The target is a bacterial YCII-related domain-containing protein.

Target sequence: MYIIILTYQKDLSEVEKHLEAHRTYLDKHYVSGHFIASGAQVPRKGGVILCKANSRGEVETVIAQDPFHEHRIAAYQIIEFVPTKYSEEFSKVLL

Starting minibinder sequence: SFNLLEYAKGFSLEEFEDFMVEYIKENRKADEAGGSDYSDEVYERFFRAQRRRWLEKKAEAAR

The two are predicted to dock like this:
Amino acid sequence: MYIIILTYQKDLSEVEKHLEAHRTYLDKHYVSGHFIASGAQVPRKGGVILCKANSRGEVETVIAQDPFHEHRIAAYQIIEFVPTKYSEEFSKVLL
Amino acid sequence: SFNLLEYAKGFSLEEFEDFMVEYIKENRKADEAGGSDYSDEVYERFFRAQRRRWLEKKAEAAR
């Protein structure tokens, strides 16, 4: 399982120019099953995406589709972790 | 970057659906070229999600 940390590289005015295209990209990957949850960081320095994928390479392929990646709006950090302890509700995500 | 819903805001429903068919064909080609092979159901659900958002924006604009 993967955490994707987005860090904005441009002013929020530039981020907002691409925000609807980014939301369309998120919609696609919620229905593909790759994205579990996403949101803005607090403070709004970027975003976070909780992602399912079979490999880091697949995560990189999914990231490459992001308009924020294409337009250099964000830098991306990928953290892989293995959920070894989780709530009952979260077990449904792991299937 | 391409704002699909803004681009299509003046479309009729038929024009929007015809556009979405072509948009998804091109998106699918790009996905396959990048090594992704998503099911027809993924693209169908994506179409429905975009149509829902488009209809909501059209209803807001009609007020």

All structures and binding outcomes here are computed predictions, and none has been measured in an experiment.

## Candidate 1: F2Y and F46V

Mutating the binder with F2Y and F46V is predicted to impair binding severely. In the starting design, F2 only grazes target A21, while F46 in helix 3 lies against target T24, D27 and K28. The candidate cannot be placed reliably on the target. Valine may be too short to cover that patch, although the two mutations are not separated. The starting design remains the parent sequence.

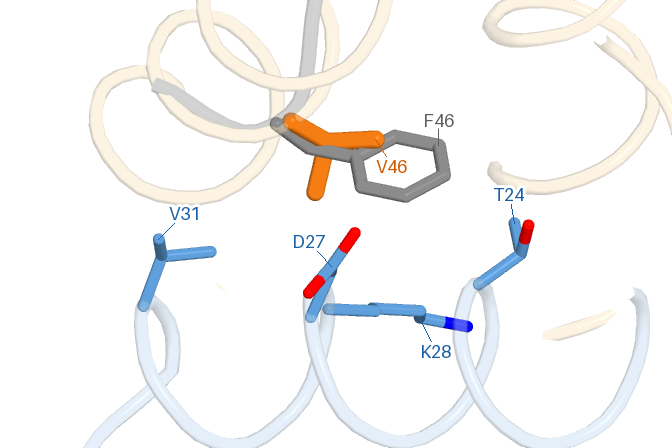
F46V overlaid on the parent's pose, with the old side chain in gray, the new one in orange, and target T24, D27, K28 and V31 in blue. Dashes in these pictures mark polar contacts in a single prediction; some don't hold up in repeat predictions, and the text doesn't count them.

## Candidate 2: N27D

With N27D, the modelled interface is essentially unchanged in quality. In binder helix 2, a hydrogen bond to target K28 becomes a salt bridge. Binder K57 also pairs with target E20, while binder Y38 loses contact with target H29. The new charge pairs bring no clear net benefit, and the parent sequence stays.

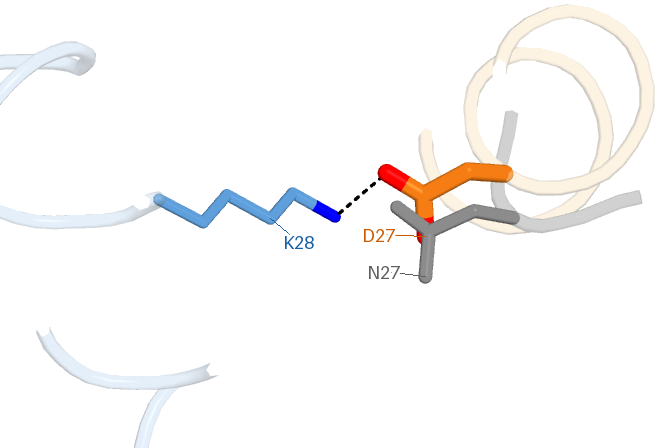
Binder mutation N27D beside target K28.

## Candidate 3: N27D and G34A

When N27D is paired with G34A, the modelled interface improves. Binder D27 again forms a salt bridge with target K28, and binder D31 gains a hydrogen bond to target Q65. Only G34A distinguishes this candidate from the previous one, yet alanine, like glycine, merely brushes target T61. Its stronger helical preference may steady helix 2, which carries both aspartates. Both mutations enter the parent sequence.

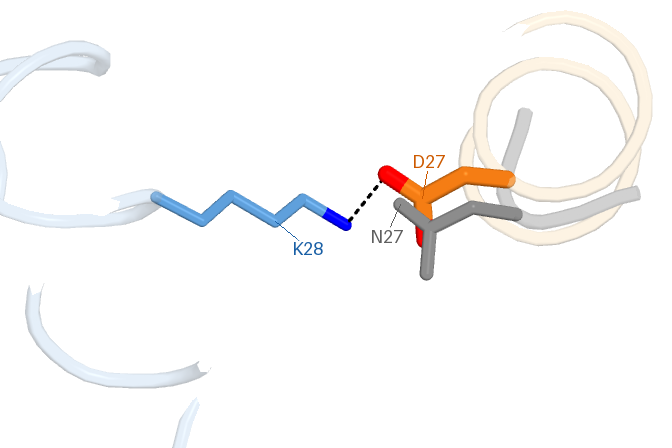
N27D in this double mutant, shown with target K28.

## Candidate 4: D31F and R52E

The modelled interface deteriorates sharply with D31F and R52E. In the parent sequence, D31 engages target K28 and Q65, whereas R52 has no lasting contact with the target. No dependable binding arrangement emerges for the candidate. Phenylalanine can supply neither the salt bridge nor the hydrogen bond, which makes D31F the likelier cause, but the charge reversal at position 52 may contribute.

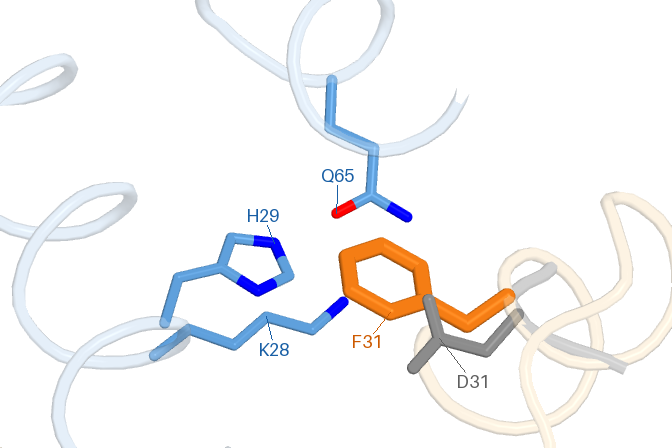
D31F overlaid on the parent's pose, near target K28, H29 and Q65.

## Candidate 5: A49V

A49V alone is predicted to improve binding greatly. Alanine at this helix 3 position makes no consistent contact, while valine reaches target D27. Its added methyl groups probably fill space between the binder and target helices, since even a charged residue offers carbon atoms to rest against. The gain comes despite the loss of contacts from binder L4 to target T24 and from binder K57 to target E20. A49V joins the parent sequence.

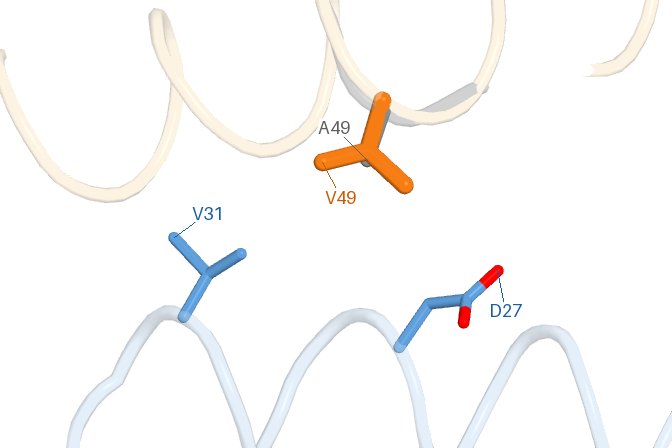
A49V facing target D27 and V31.

## Candidate 6: F2Y, D27Y and F46V

Combining F2Y, D27Y and F46V makes the modelled interface deteriorate badly. The binder's placement becomes uncertain, as it does with F2Y and F46V in candidate 1. Here the side chain facing target T24, D27 and K28 shrinks again, and D27Y also removes a charge partner of target K28. Having V49 in the binder does not offset the combination.

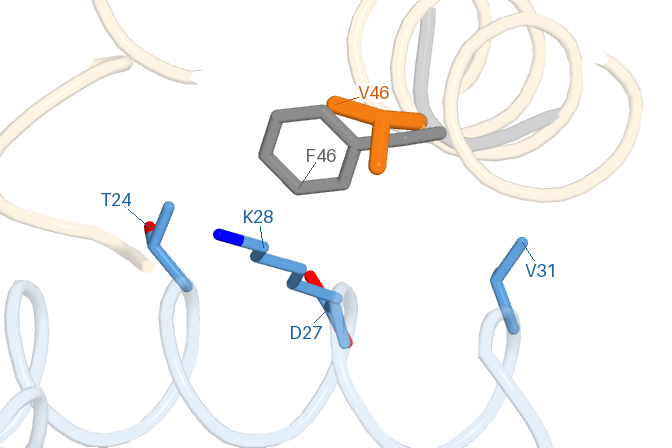
F46V superimposed on the parent's pose, with target T24, D27, K28 and V31.

## Candidate 7: N3R, L4T and V42I

Together, N3R, L4T and V42I are predicted to impair binding. Binder position 3 loses its contact with target E20, and position 4 loses a marginal one with target T24. Nearby, binder S1 gives up contacts with target H18 and H71. Isoleucine at position 42 meets target V31 and S32 just as valine does, so the contacts suggest a loosened N-terminus as the main cost.

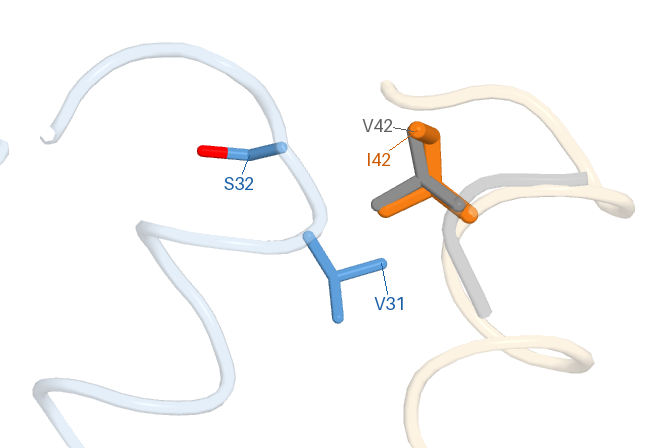
V42I next to target V31 and S32.

## Candidate 8: D27Y

On its own, the binder mutation D27Y causes a large deterioration in the modelled interface. Tyrosine still lies against target K28 but cannot keep the salt bridge. Lost charge is probably not the whole explanation, because neutral asparagine does about as well as aspartate in candidate 2. The position seems to suit a small polar group that can bond to the lysine, and a bulky ring is a poor substitute.

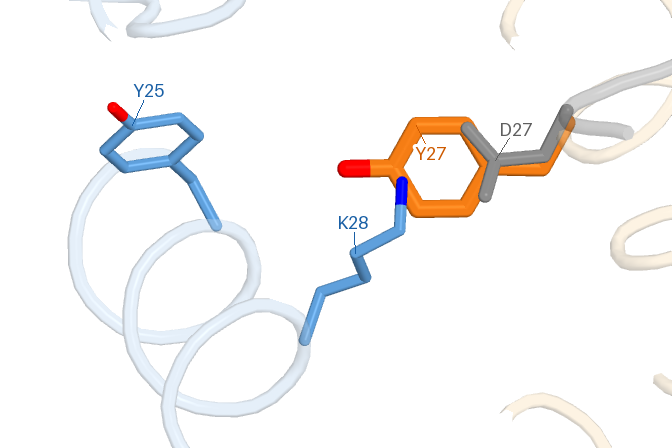
Binder mutation D27Y with target Y25 and K28.

## Candidate 9: E26A, D31F and Q50M

The set E26A, D31F and Q50M is expected to impair binding heavily. No trustworthy complex is obtained, so only the old contacts offer clues. Binder E26 has no regular partner on the target, but D31 bonds to target K28 and Q65, and Q50 hydrogen-bonds to target D27. Replacing these two polar side chains with hydrophobic ones plausibly leaves the target's polar groups unsatisfied.

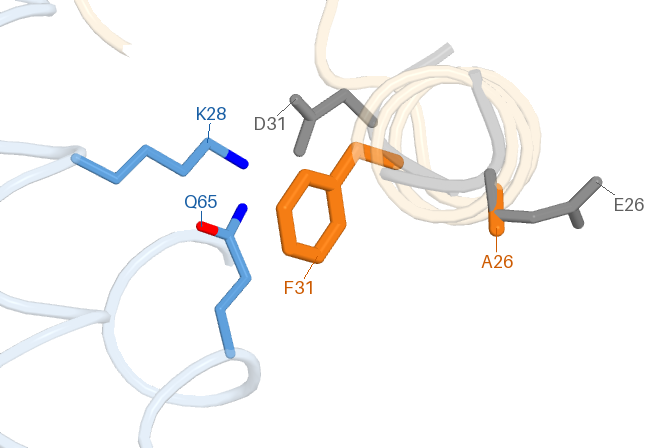
D31F and E26A, drawn with target K28 and Q65.

## Candidate 10: R45F, F46H and R53Y

With R45F, F46H and R53Y in helix 3, the modelled interface deteriorates steeply. In the parent sequence, R45 rests against target V31, F46 covers the patch around target K28, and R53 forms a salt bridge with target D27. The candidate has no credible docked position. Rigid rings may fit poorly where flexible arginines sit, and histidine makes position 46 more polar, but the effects cannot be separated.

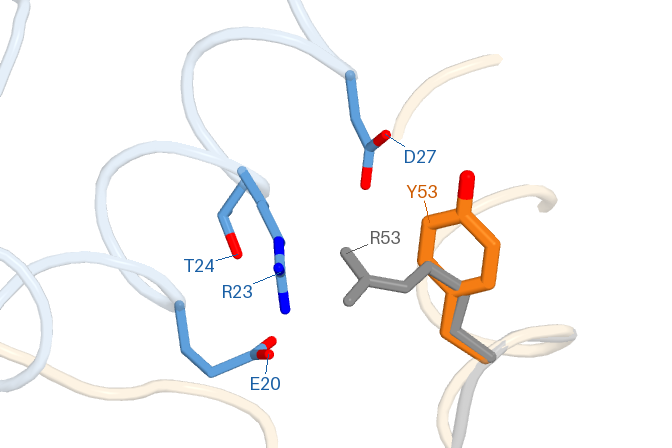
R53Y overlaid on the parent's pose, among target E20, R23, T24 and D27.

## Candidate 11: D31S, V42M and F46H

Predicted binding is strongly impaired by D31S, V42M and F46H. Serine removes a charge facing target K28, methionine lengthens the side chain beside target V31 and S32, and histidine replaces the hydrophobic ring over target T24, D27 and K28. The new complex is too uncertain to interpret, though disturbing two partners of the same lysine is a plausible cause.

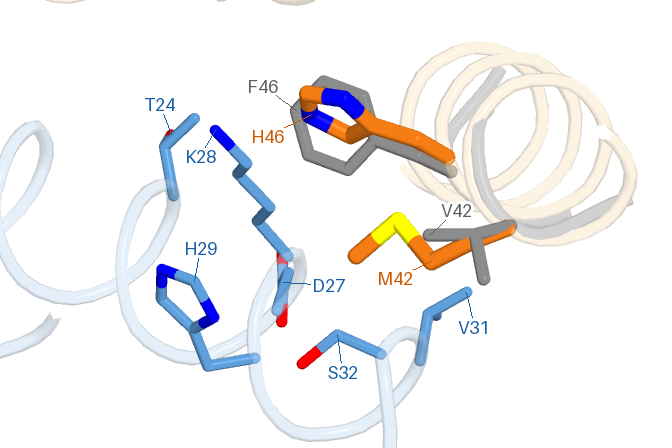
V42M and F46H on the parent's pose, with target T24, D27, K28, H29, V31 and S32.

## Candidate 12: F46E

The single mutation F46E is predicted to impair binding drastically. The binder no longer finds a well-defined position on the target. Although glutamate could in principle pair with target K28, it removes hydrophobic surface and brings a negative charge close to target D27. This result isolates position 46 and suggests that it needs nonpolar contact with the carbon portions of these polar residues.

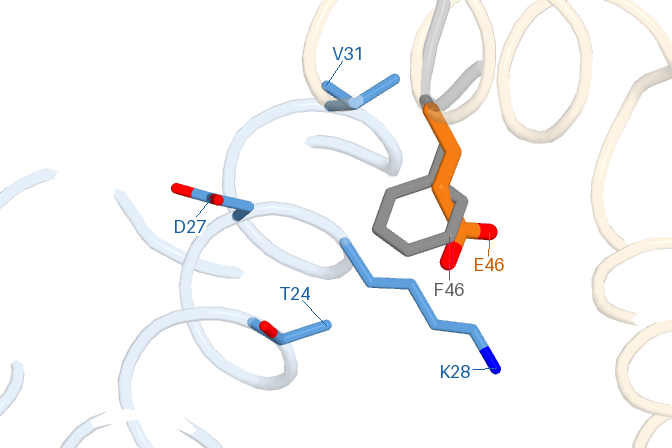
F46E superimposed on the parent's pose, against target T24, D27, K28 and V31.

## Candidate 13: Y23R and Y38Q

A major deterioration of the modelled interface follows Y23R and Y38Q. Binder Y23 only skims target T24, whereas the loop residue Y38 sits against target H29, S32 and H34 and hydrogen-bonds to H34. Glutamine can form hydrogen bonds but lacks the broad ring. That loss is the more obvious suspect, although the candidate has no reliable placement and Y23R is not excluded.

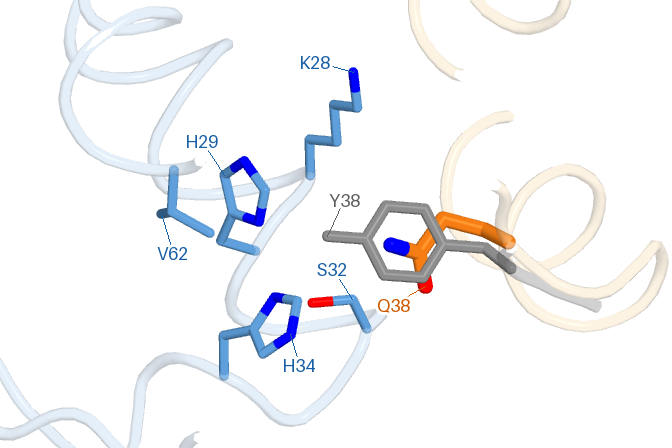
Y38Q with target K28, H29, S32, H34 and V62.

## Candidate 14: S1F, D31S and R45M

Introducing S1F, D31S and R45M is predicted to impair binding severely. Binder residue 1 leaves target H18 and H71 for T24, Y25, K28 and P67. Serine at position 31 hydrogen-bonds to target K28 but loses the salt bridge and the bond to Q65. Methionine keeps the contact with target V31, while binder Y38 lets go of target H34. The new aromatic contacts apparently fail to compensate for the lost polar ones.

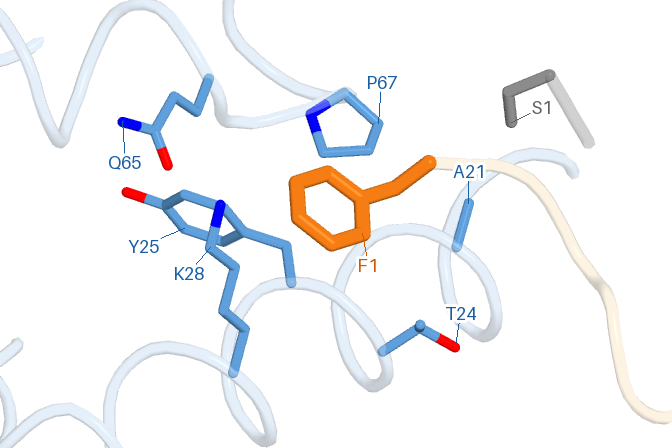
S1F with the old binder overlaid on the new pose, near target A21, T24, Y25, K28, Q65 and P67.

## Candidate 15: S1L, F2I and A34T

The modelled interface deteriorates with S1L, F2I and A34T. Binder S1 hydrogen-bonds to target H18 and touches H71, whereas leucine finds no stable partner. Positions 2 and 34 remain at the margins of target A21 and T61, respectively. Losing the serine's contacts is the most visible explanation, though threonine may also suit helix 2 less well than alanine.

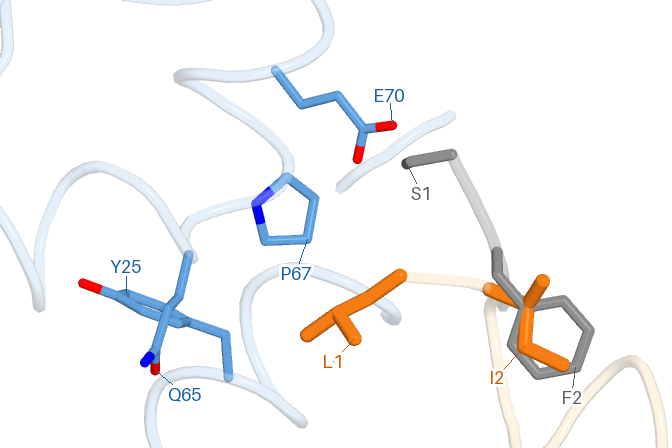
S1L and F2I with the old binder overlaid on the new pose, near target Y25, Q65, P67 and E70.

## Candidate 16: D27Y and Q50R

Pairing D27Y with Q50R greatly impairs predicted binding. Arginine at position 50 replaces a hydrogen bond to target D27 with salt bridges to target E20 and D27 and a hydrogen bond to T24. Binder Y27 touches target T24 and K28 but forfeits the salt bridge. The richer contacts do not account for the result. Since D27Y is very damaging alone, the value of Q50R remains unknown.

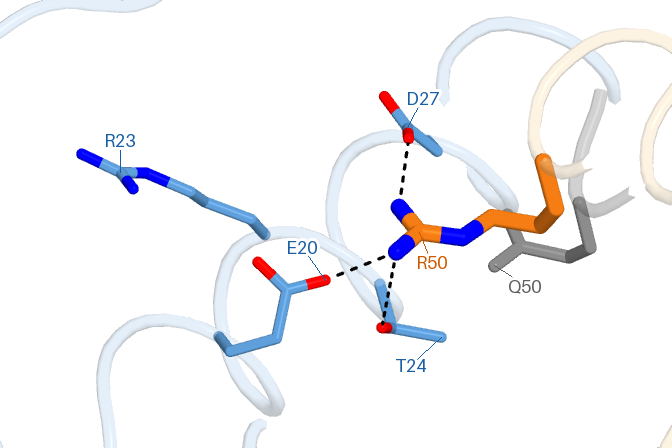
Q50R among target E20, R23, T24 and D27.

## Candidate 17: R45K, F46L and R53A

With R45K, F46L and R53A in helix 3, the modelled interface improves. Lysine keeps the contact with target V31, leucine retains only K28 from the phenylalanine's patch, and alanine gives up the salt bridge to target D27. Elsewhere, binder N3 gains a hydrogen bond to target E20 and a contact with A21, and binder L5 reaches target E20. Smaller side chains may let the binder settle differently, but no single mutation can be credited. All three pass into the parent sequence.

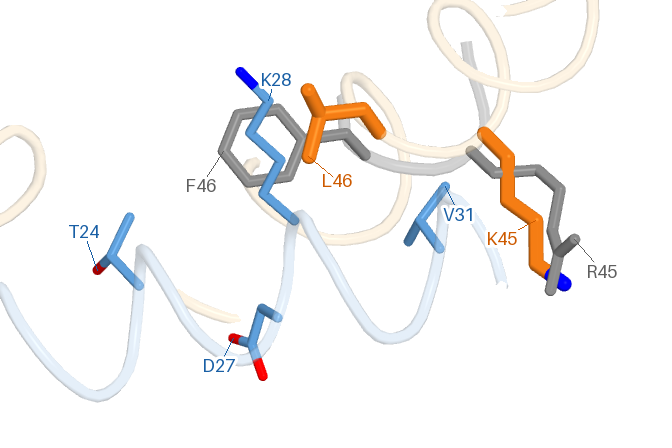
F46L and R45K facing target T24, D27, K28 and V31.

## Candidate 18: S1Y and D31H

S1Y with D31H is predicted to impair binding sharply. In the updated parent sequence, S1 hydrogen-bonds to target E70 and makes a backbone hydrogen bond with H71, while D31 still holds target K28 and Q65. The candidate's binding geometry is unresolved. Both mutations put rings in place of small polar groups, and D31H removes a negative charge, so either could be responsible.

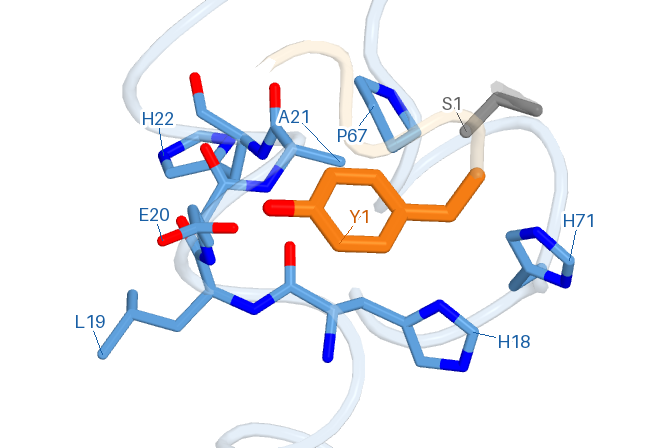
S1Y overlaid on the parent's pose, with target H18, E20, A21, P67 and H71 among the residues drawn.

## What the predictions favor

Candidate 17 ranks highest overall, with a modelled interface far better than that of the starting design. It carries N27D, G34A, R45K, F46L, A49V and R53A.

Final sequence: SFNLLEYAKGFSLEEFEDFMVEYIKEDRKADEAAGSDYSDEVYEKLFRVQRRAWLEKKAEAAR

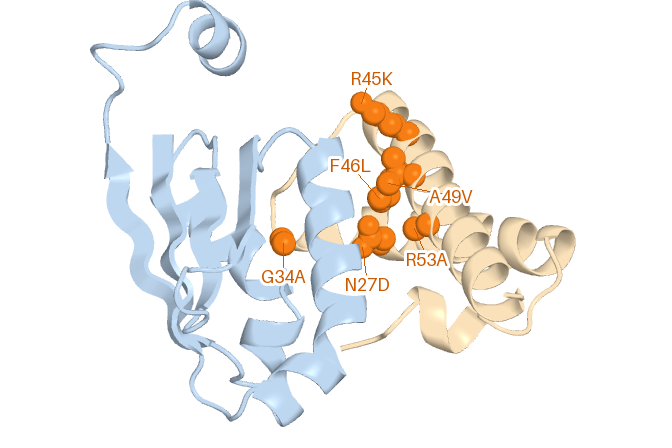
The whole final complex, with the target in pale blue, the binder in pale orange, and side chains that differ from the start as orange spheres.

The predictions favor a binder that surrounds target K28 with both polar and nonpolar partners. Binder position 27 suits a small polar residue, aspartate or asparagine, and position 31 appears to prefer aspartate, which also reaches target Q65. Alongside these aspartates, alanine is favored over glycine at position 34.

On helix 3, the favored surface is largely hydrophobic: valine at 42 against target V31 and S32, leucine or phenylalanine at 46 against target K28, and valine at 49 against target D27 and V31. Valine at 49 gives the clearest gain from a single mutation. A long, flexible lysine or arginine serves at 45, and the salt bridge from 53 is dispensable, at least alongside K45 and L46. At the edges, the best model keeps binder Y38 against target S32 and H34, and the small polar S1 and N3 near target E70 and E20, respectively.

The firmest things to avoid are tyrosine at binder position 27 and glutamate at 46, each very damaging to predicted binding on its own. Replacing S1, D31 or Y38, or putting valine or histidine at 46, is also disfavored, although that evidence comes only from combined mutations.